The target was the outer-membrane lipoprotein LolB from Rhodospirillales.

Target sequence: MEKPSKIQLNWLKKGLRQAGGKLPLFDSNGQKISAQTVNSCIKNGWAEPWFLNPIKPDWLVCKLTKLGREKIN

Starting nanobody, numbered sequentially: QVQLVETGGGLVQPGGSLRLSCTASGFLDNYIYLTWYRQAPGKQRELVAVIVLVVGKTNYTDSVRGRFTISRDNTKNMVYLQMNSLKPEDTAVYYCNVDSTDSWGQGTQVTVSS

Here is the predicted structure of the unmutated complex.
């Protein structure tokens, strides 16, 4: 069973107290979360894409899945 | 710098179809999403469609939903925009972009005219 890395866990944990499990694609400094981290979490089913505003891709985010929540705990 | 190349534009009558292609430098799996934009003369560039590259999830602006389809083929290096039921309002230069980069290709002209 796949286990998240420290970097993946740090990102996934940001969704724990967010409405809908929201995972932003940019950190608080405006820096993009690495595509490798985001894509690997999506491939493993720990996060999934979520379109908050489909007209503006800058508002594309992810959401923490049930499986992702289980891997944090 | 990412390099983006758009192809497949042309002149078509209303109701017709075109298929646009986008390539980006490097392996597409290095990016999270690919978007198609369009820009008509005198207007701001607007988002048309988006695909999340590793899983193929898509979304569209309302004006093209049901008529346009964004897809990725199994080669992993090319994304398409299939445009059906074209209207004069779809006339624009179409651009693709990955991960909201500030690098843009030349675009491809789509003209829908009777």
């Amino acid at each position: 069973m796949e286990k998240p890395s420290k970097i993946q866990l740090n990102w996934l944990k940001k969704g724990l107290r967010q409405a809908g499990g929201k995972l932003p694609l940019f950190d608080s400094n405006g820096q993009k979360i690495s595509a490798q981290t985001v894509n690997s979490c999506i491939k493993n089913g720990w996060a999934e894409p979520w379109f908050l505003n489909p007209i503006k891709p800058d508002w594309l985010v992810c959401k923490l899945t049930k499986l992702g929540r289980e891997k944090i705990n | 710098q990412v390099q983006l190349v758009e192809t497949g534009g042309g002149l078509v009558q209303p109701g017709g179809s075109l298929r646009l292609s986008c390539t980006a430098s490097g392996f597409l799996d290095n990016y999270i999403y690919l978007t198609w934009y369009r820009q008509a003369p005198g207007k701001q560039r607007e988002l048309v469609a988006v695909i999340v590259l590793v899983v193929g999830k898509t979304n569209y602006t309302d004006s093209v939903r049901g008529r346009f389809t964004i897809s990725r083929d199994n080669t992993k290096n090319m994304v398409y925009l299939q445009m059906n039921s074209l209207k004069p309002e779809d006339t624009a230069v179409y651009y693709c972009n990955v991960d909201s980069t500030d690098s843009w290709g030349q675009g491809t002209q789509v003209t829908v005219s009777s």

All structures and binding effects described here were computed, and would need confirming by experiment.

The first variant carried Tyr33Phe in the binder's CDR1, where the tyrosine had rested against target Leu60. Under this mutation, predicted affinity moved upward, and the variant became the working design. Phe33 touched both Leu25 and Leu60 of the target, and binder Ile32 reached target Lys32, although binder Tyr37 left target Pro57. A ring without a hydroxyl probably suited the two nonpolar leucines better.

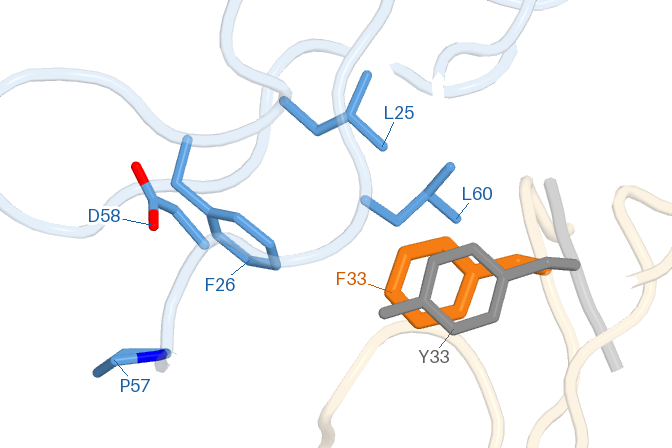
Tyr33Phe, with the old side chain gray, the new one orange and target residues, including Leu25 and Leu60, blue. The close-ups each come from a single predicted structure, whose polar contacts are dashed; some don't hold up in repeat predictions, and the text doesn't count them.

Ile32Trp and Thr35Gln were combined in CDR1. Ile32 had packed against target Lys32, Ala35 and Val38, while Thr35 had no stable partner. So edited, the binder was predicted to bind far less strongly. It could not be placed reliably on the target. Tryptophan may have been too bulky beside the target helix, but neither mutation was tested alone.

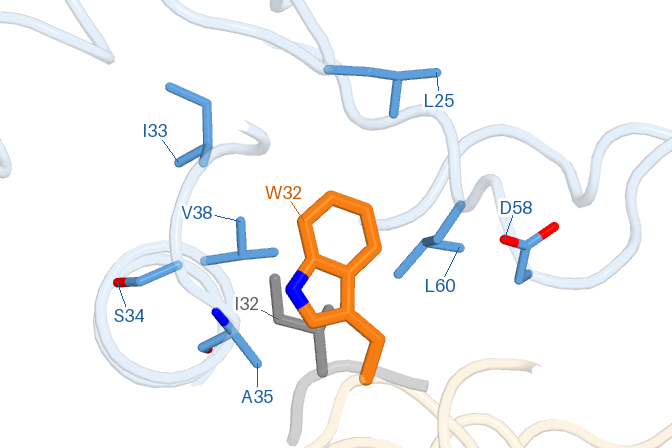
Ile32Trp beside target Ala35, Val38 and Leu60.

Tyr31Asn in CDR1 was paired with Thr58Ile in CDR2. The backbone of Tyr31 had hydrogen-bonded to target Asn39, and Thr58 had grazed target Phe51. For this variant, computed affinity declined sharply. Asn31 kept the backbone bond, Ile58 made no lasting contact, and binder Ile32 lost target Lys32. These small changes did not explain so large a drop.

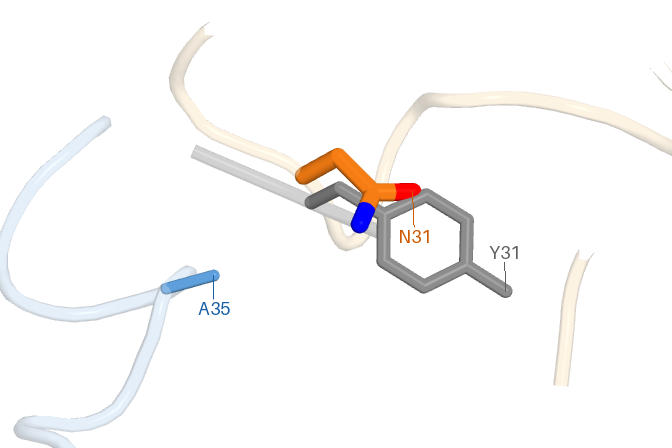
Tyr31Asn near target Ala35.

Phe33Ser replaced the ring lying against target Leu25 and Leu60, while Asp99Asn in CDR3 neutralized a residue salt-bridged to target Lys32. Modelled affinity was greatly diminished relative to the working design. The binder shifted, with Ser33 hydrogen-bonding to the backbone of target Pro57 and Asn99 touching target Pro57 and Asp58. A new salt bridge from binder Asp29 to target Lys43 apparently did not make up for the lost ring packing and original charge pair, whose separate costs were unknown.

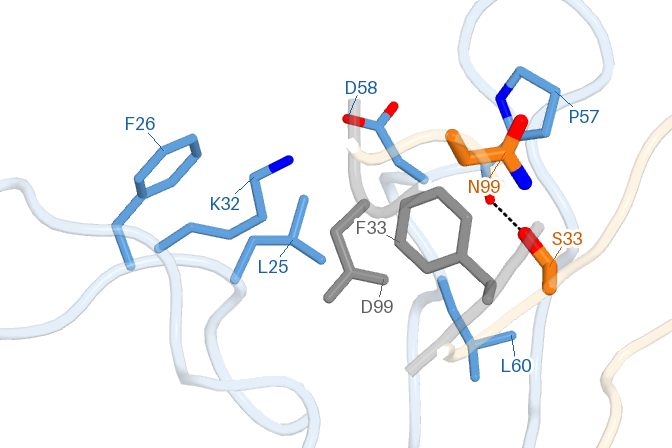
Phe33Ser and Asp99Asn with target Leu25, Lys32, Pro57, Asp58 and Leu60.

Val54Leu lengthened a CDR2 side chain that sat against Asn39, Ile42 and Lys43 on the target helix. The predicted interaction suffered. Leu54 kept the same partners, but binder Val55 lost target Ile42 and binder Ile32 lost target Lys32, suggesting that the extra length disturbed packing elsewhere.

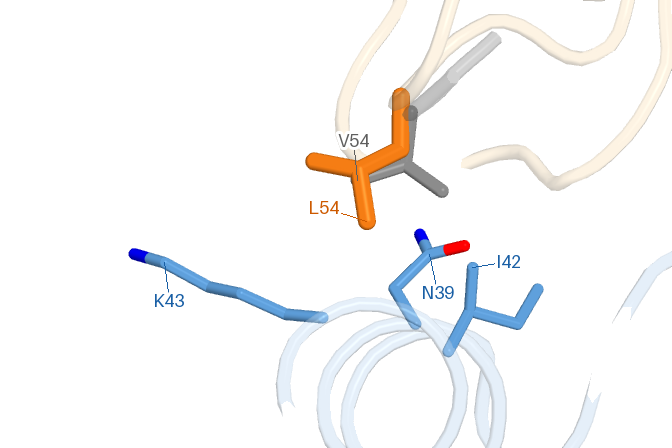
Val54Leu against target Asn39, Ile42 and Lys43.

Ser100Glu altered a CDR3 residue that had only brushed target Phe26. With this mutation, computed affinity moved downward. Glu100 gained a hydrogen bond to target Trp59, while binder Ile32 and Val52 parted from target Lys32 and Leu60, respectively. The lost packing may have outweighed the new bond.

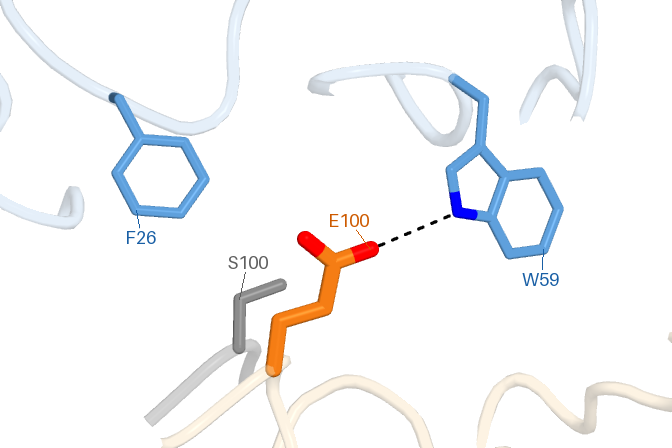
Ser100Glu with target Phe26 and Trp59.

Ile32Arg placed a charge where isoleucine had met target Lys32, Ala35 and Val38. The edited binder was expected to bind much less strongly. In a shifted pose, Arg32 touched target Ala35 and hydrogen-bonded to the backbone of target Ile33, while binder Phe33, Val52 and Lys57 each lost a packing partner. A long, charged side chain seemed a poor match for the small nonpolar patch at Ala35 and Val38.

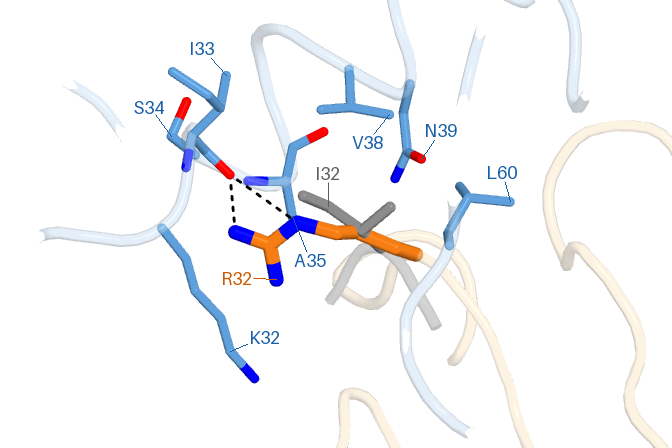
Ile32Arg among target Lys32, Ile33, Ala35 and Val38.

Val54Thr exchanged a methyl group for a hydroxyl in the side chain facing target Asn39, Ile42 and Lys43. For this variant, predicted affinity declined steeply, and no dependable binding pose emerged. Because threonine and valine are similar in shape, the likely cause was added polarity next to Ile42.

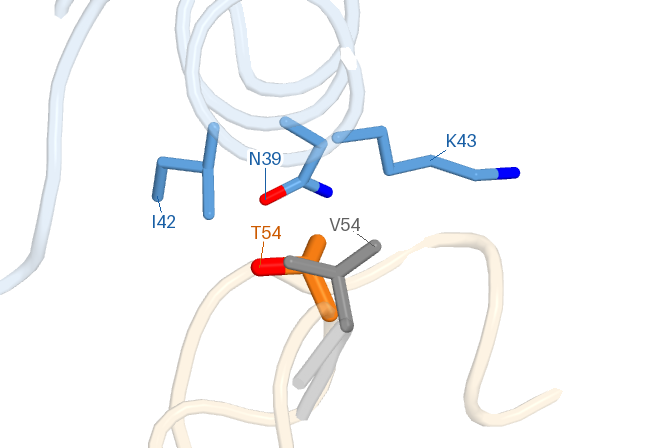
Val54Thr, overlaid on the working design's pose, with target Asn39, Ile42 and Lys43.

Ile32Leu was tried with the reversion Phe33Tyr. Ile32 had contacted target Lys32, Ala35 and Val38, and Phe33 target Leu25 and Leu60. The modelled interaction suffered badly. Leu32 retained Ala35 and Val38, while Tyr33 lay against target Pro57, Asp58 and Leu60 and hydrogen-bonded to the Asp58 backbone. The binder moved, taking its Val50 and Lys57 off target Phe51. Either mutation could have driven this rearrangement.

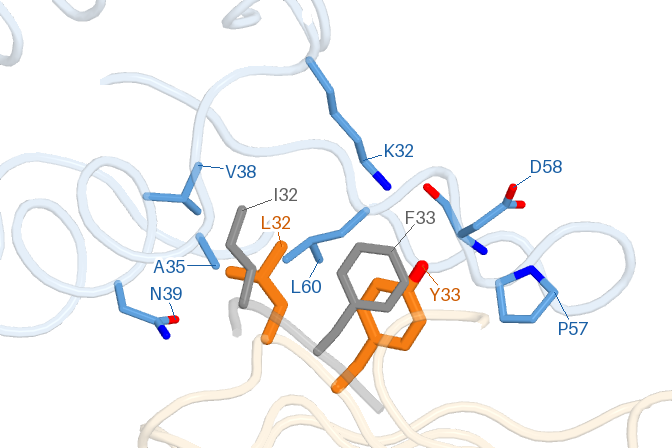
Ile32Leu and Phe33Tyr with target Ala35, Val38, Pro57, Asp58 and Leu60.

Ile32Leu was then made alone, at the same site against target Lys32, Ala35 and Val38. Predicted affinity fell far below that of the working design. Leu32 again kept Ala35 and Val38, but the pose changed, and binder Phe33 slid from target Leu25 and Leu60 to Pro57 and Asp58. Leucine alone was thus enough for a large loss, suggesting that isoleucine's branching mattered as well as its hydrophobicity.

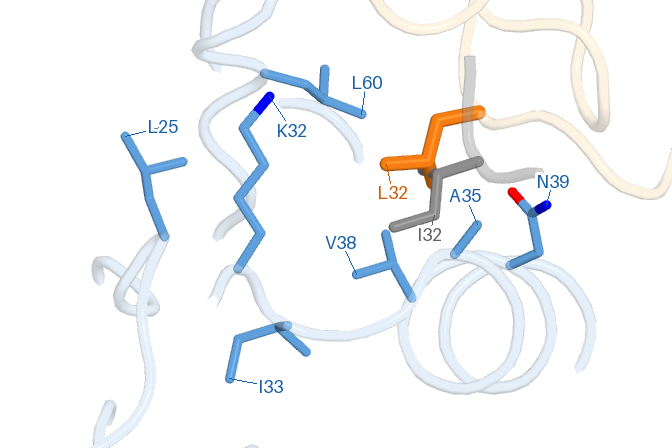
Ile32Leu beside target Lys32, Ala35 and Val38.

Val50Tyr and Asn59Asp were introduced together in CDR2. Both original residues had touched target Phe51, and Val50 had also reached target Trp59. Under these mutations, computed affinity moved upward, and both joined Phe33 in the working design. Tyr50 packed against Leu52 on a target strand and hydrogen-bonded to its backbone, whereas Asp59 had no consistent contact. The binder settled differently, with Ile32 trading target Lys32 for Trp59 and Leu60, and Phe33 trading target Leu25 for Leu52. Tyrosine's ability to both pack and bond offered a plausible explanation, but neither mutation was isolated.

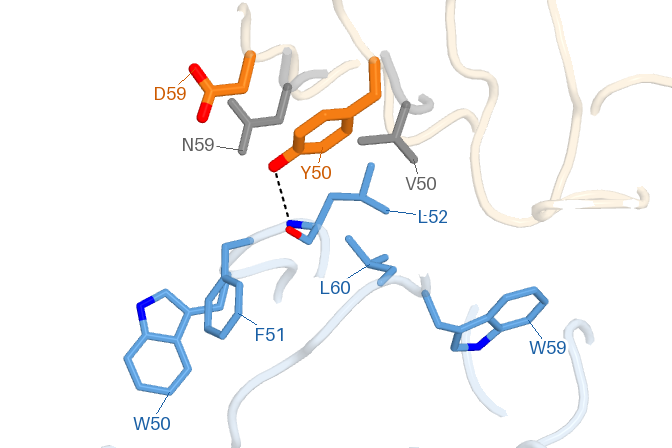
Val50Tyr and Asn59Asp with target Phe51, Leu52 and Trp59.

Ile32Pro was combined with Val52Leu in CDR2. Ile32 now bridged target Ala35, Val38, Trp59 and Leu60, and Val52 lay against target Pro49 and Leu60. With these mutations, the binder was predicted to bind far less strongly. Its position on the target was uncertain. Proline may have distorted CDR1, or leucine may have crowded the packing around Leu60.

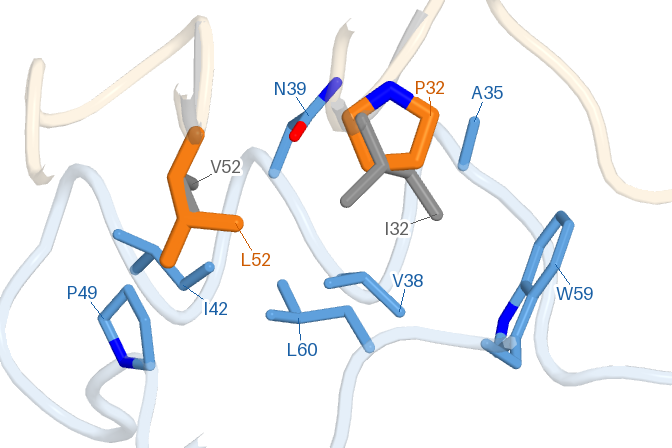
Ile32Pro and Val52Leu, overlaid on the working design's pose, with target Ala35, Val38, Pro49, Trp59 and Leu60.

Val52Arg and Ser100Arg added two positive charges. Val52 had contacted target Pro49 and Leu60, while Ser100, in the current pose, nestled against target Asp58 and Trp59 and hydrogen-bonded to both the side chain and backbone of Asp58. For this variant, modelled affinity declined sharply. No trustworthy pose was found, perhaps because arginine was too large for one or both sites.

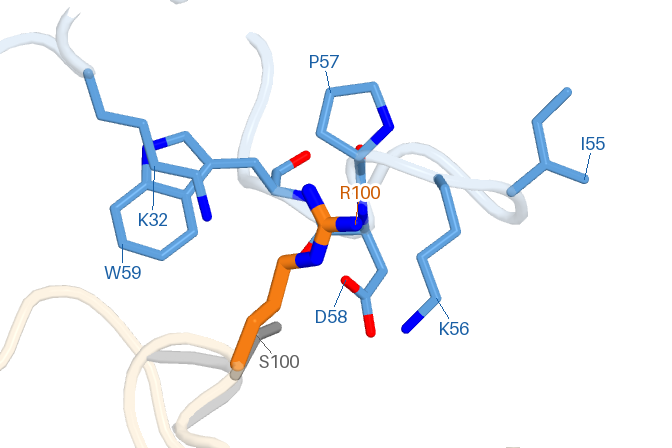
Ser100Arg, overlaid on the working design's pose, near target Asp58 and Trp59.

Thr35Ala shortened a residue that had skimmed target Leu52, and Val55Leu enlarged a CDR2 residue resting on target Ile42 and Pro49. Predicted affinity was much diminished compared with the working design. Ala35 grazed target Leu60, and Leu55 kept only Ile42. As the binder shifted, Ile32 lost target Trp59 and Leu60, and Phe33 lost target Leu52. New contacts, including those of framework Tyr37 with target Pro57, apparently could not replace this packing.

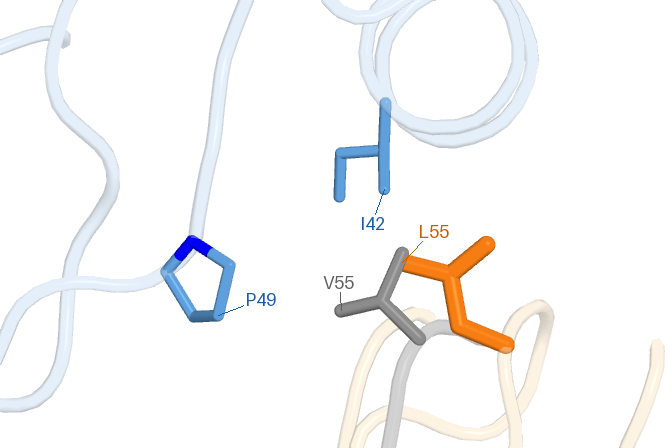
Val55Leu with target Ile42 and Pro49.

Phe33Ile and Ser100Gly were tested together. Phe33 had lain against target Leu52, Trp59 and Leu60, and Ser100 had bonded twice to target Asp58. The computed interaction suffered. Ile33 made only glancing contacts, the Gly100 backbone hydrogen-bonded to target Lys56, and binder Tyr50 lost its bond to target Leu52. Both thinner packing and missing hydrogen bonds could have contributed.

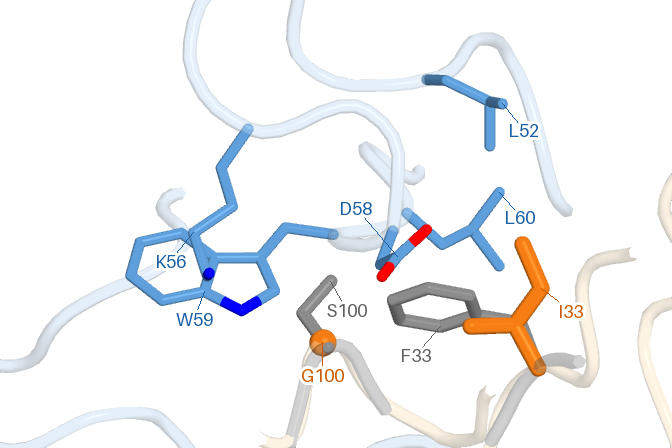
Phe33Ile and Ser100Gly with target Leu52, Lys56, Asp58, Trp59 and Leu60.

Tyr31Ser was paired with Lys57Ser in CDR2. Tyr31 had bonded through its backbone to target Asn39, and Lys57 had leaned on target Pro49. Under these mutations, predicted affinity moved far downward, and the complex could not be modelled with confidence. Both variants lacking Tyr31 fared poorly, hinting that its ring supported CDR1, though each carried a second mutation.

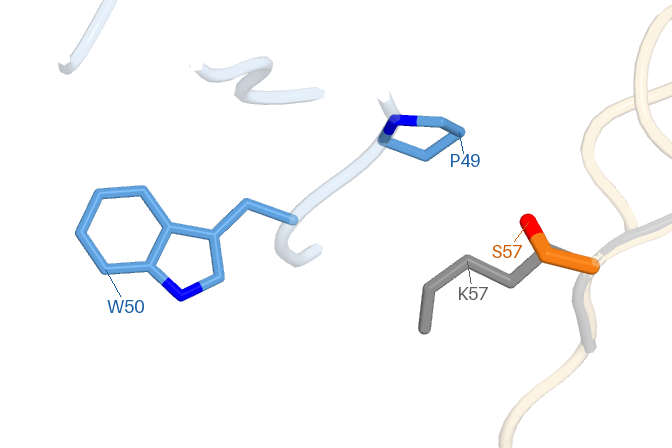
Lys57Ser, overlaid on the working design's pose, beside target Pro49 and Trp50.

Ser100Gly alone removed the side chain that had engaged target Asp58 and Trp59. This binder was expected to bind less strongly. Gly100 scarcely reached Asp58, both hydrogen bonds disappeared, and binder Val55 lost target Pro49. The serine therefore probably helped anchor CDR3 to this target loop.

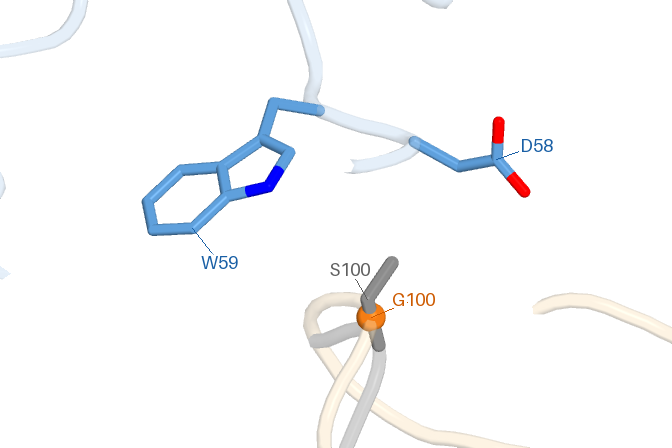
Ser100Gly with target Asp58 and Trp59.

The best design overall carried Tyr33Phe, Val50Tyr and Asn59Asp. It had a confidently modelled interface and was predicted to bind more strongly than the starting nanobody.

Final sequence: QVQLVETGGGLVQPGGSLRLSCTASGFLDNYIFLTWYRQAPGKQRELVAYIVLVVGKTDYTDSVRGRFTISRDNTKNMVYLQMNSLKPEDTAVYYCNVDSTDSWGQGTQVTVSS

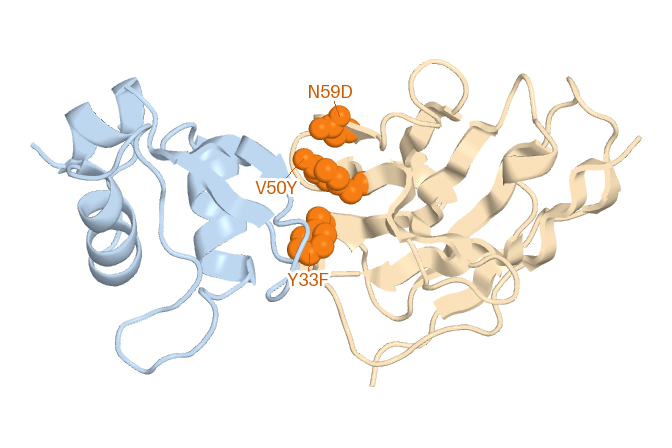
The final complex, with the target pale blue, the binder pale orange and the Tyr33Phe, Val50Tyr and Asn59Asp side chains as orange spheres.

Overall, the predictions favored a closely fitted nonpolar surface supported by a few hydrogen bonds. In CDR1, they preferred isoleucine at binder position 32, against target Ala35, Val38, Trp59 and Leu60, and phenylalanine at 33, against target Leu52, Trp59 and Leu60. In CDR2, compact, nonpolar Val54 suited the target helix around Ile42, and Tyr50, introduced along with Asp59, gripped target Leu52. In CDR3, the small hydroxyl-bearing Ser100 suited target Asp58. Keeping binder Tyr31, Val52, Val55, Lys57 and Asp99 was supported only by paired mutations. The predictions argued against charge or altered branching at 32, extra length or polarity at 54, and either glutamate or loss of the side chain at 100.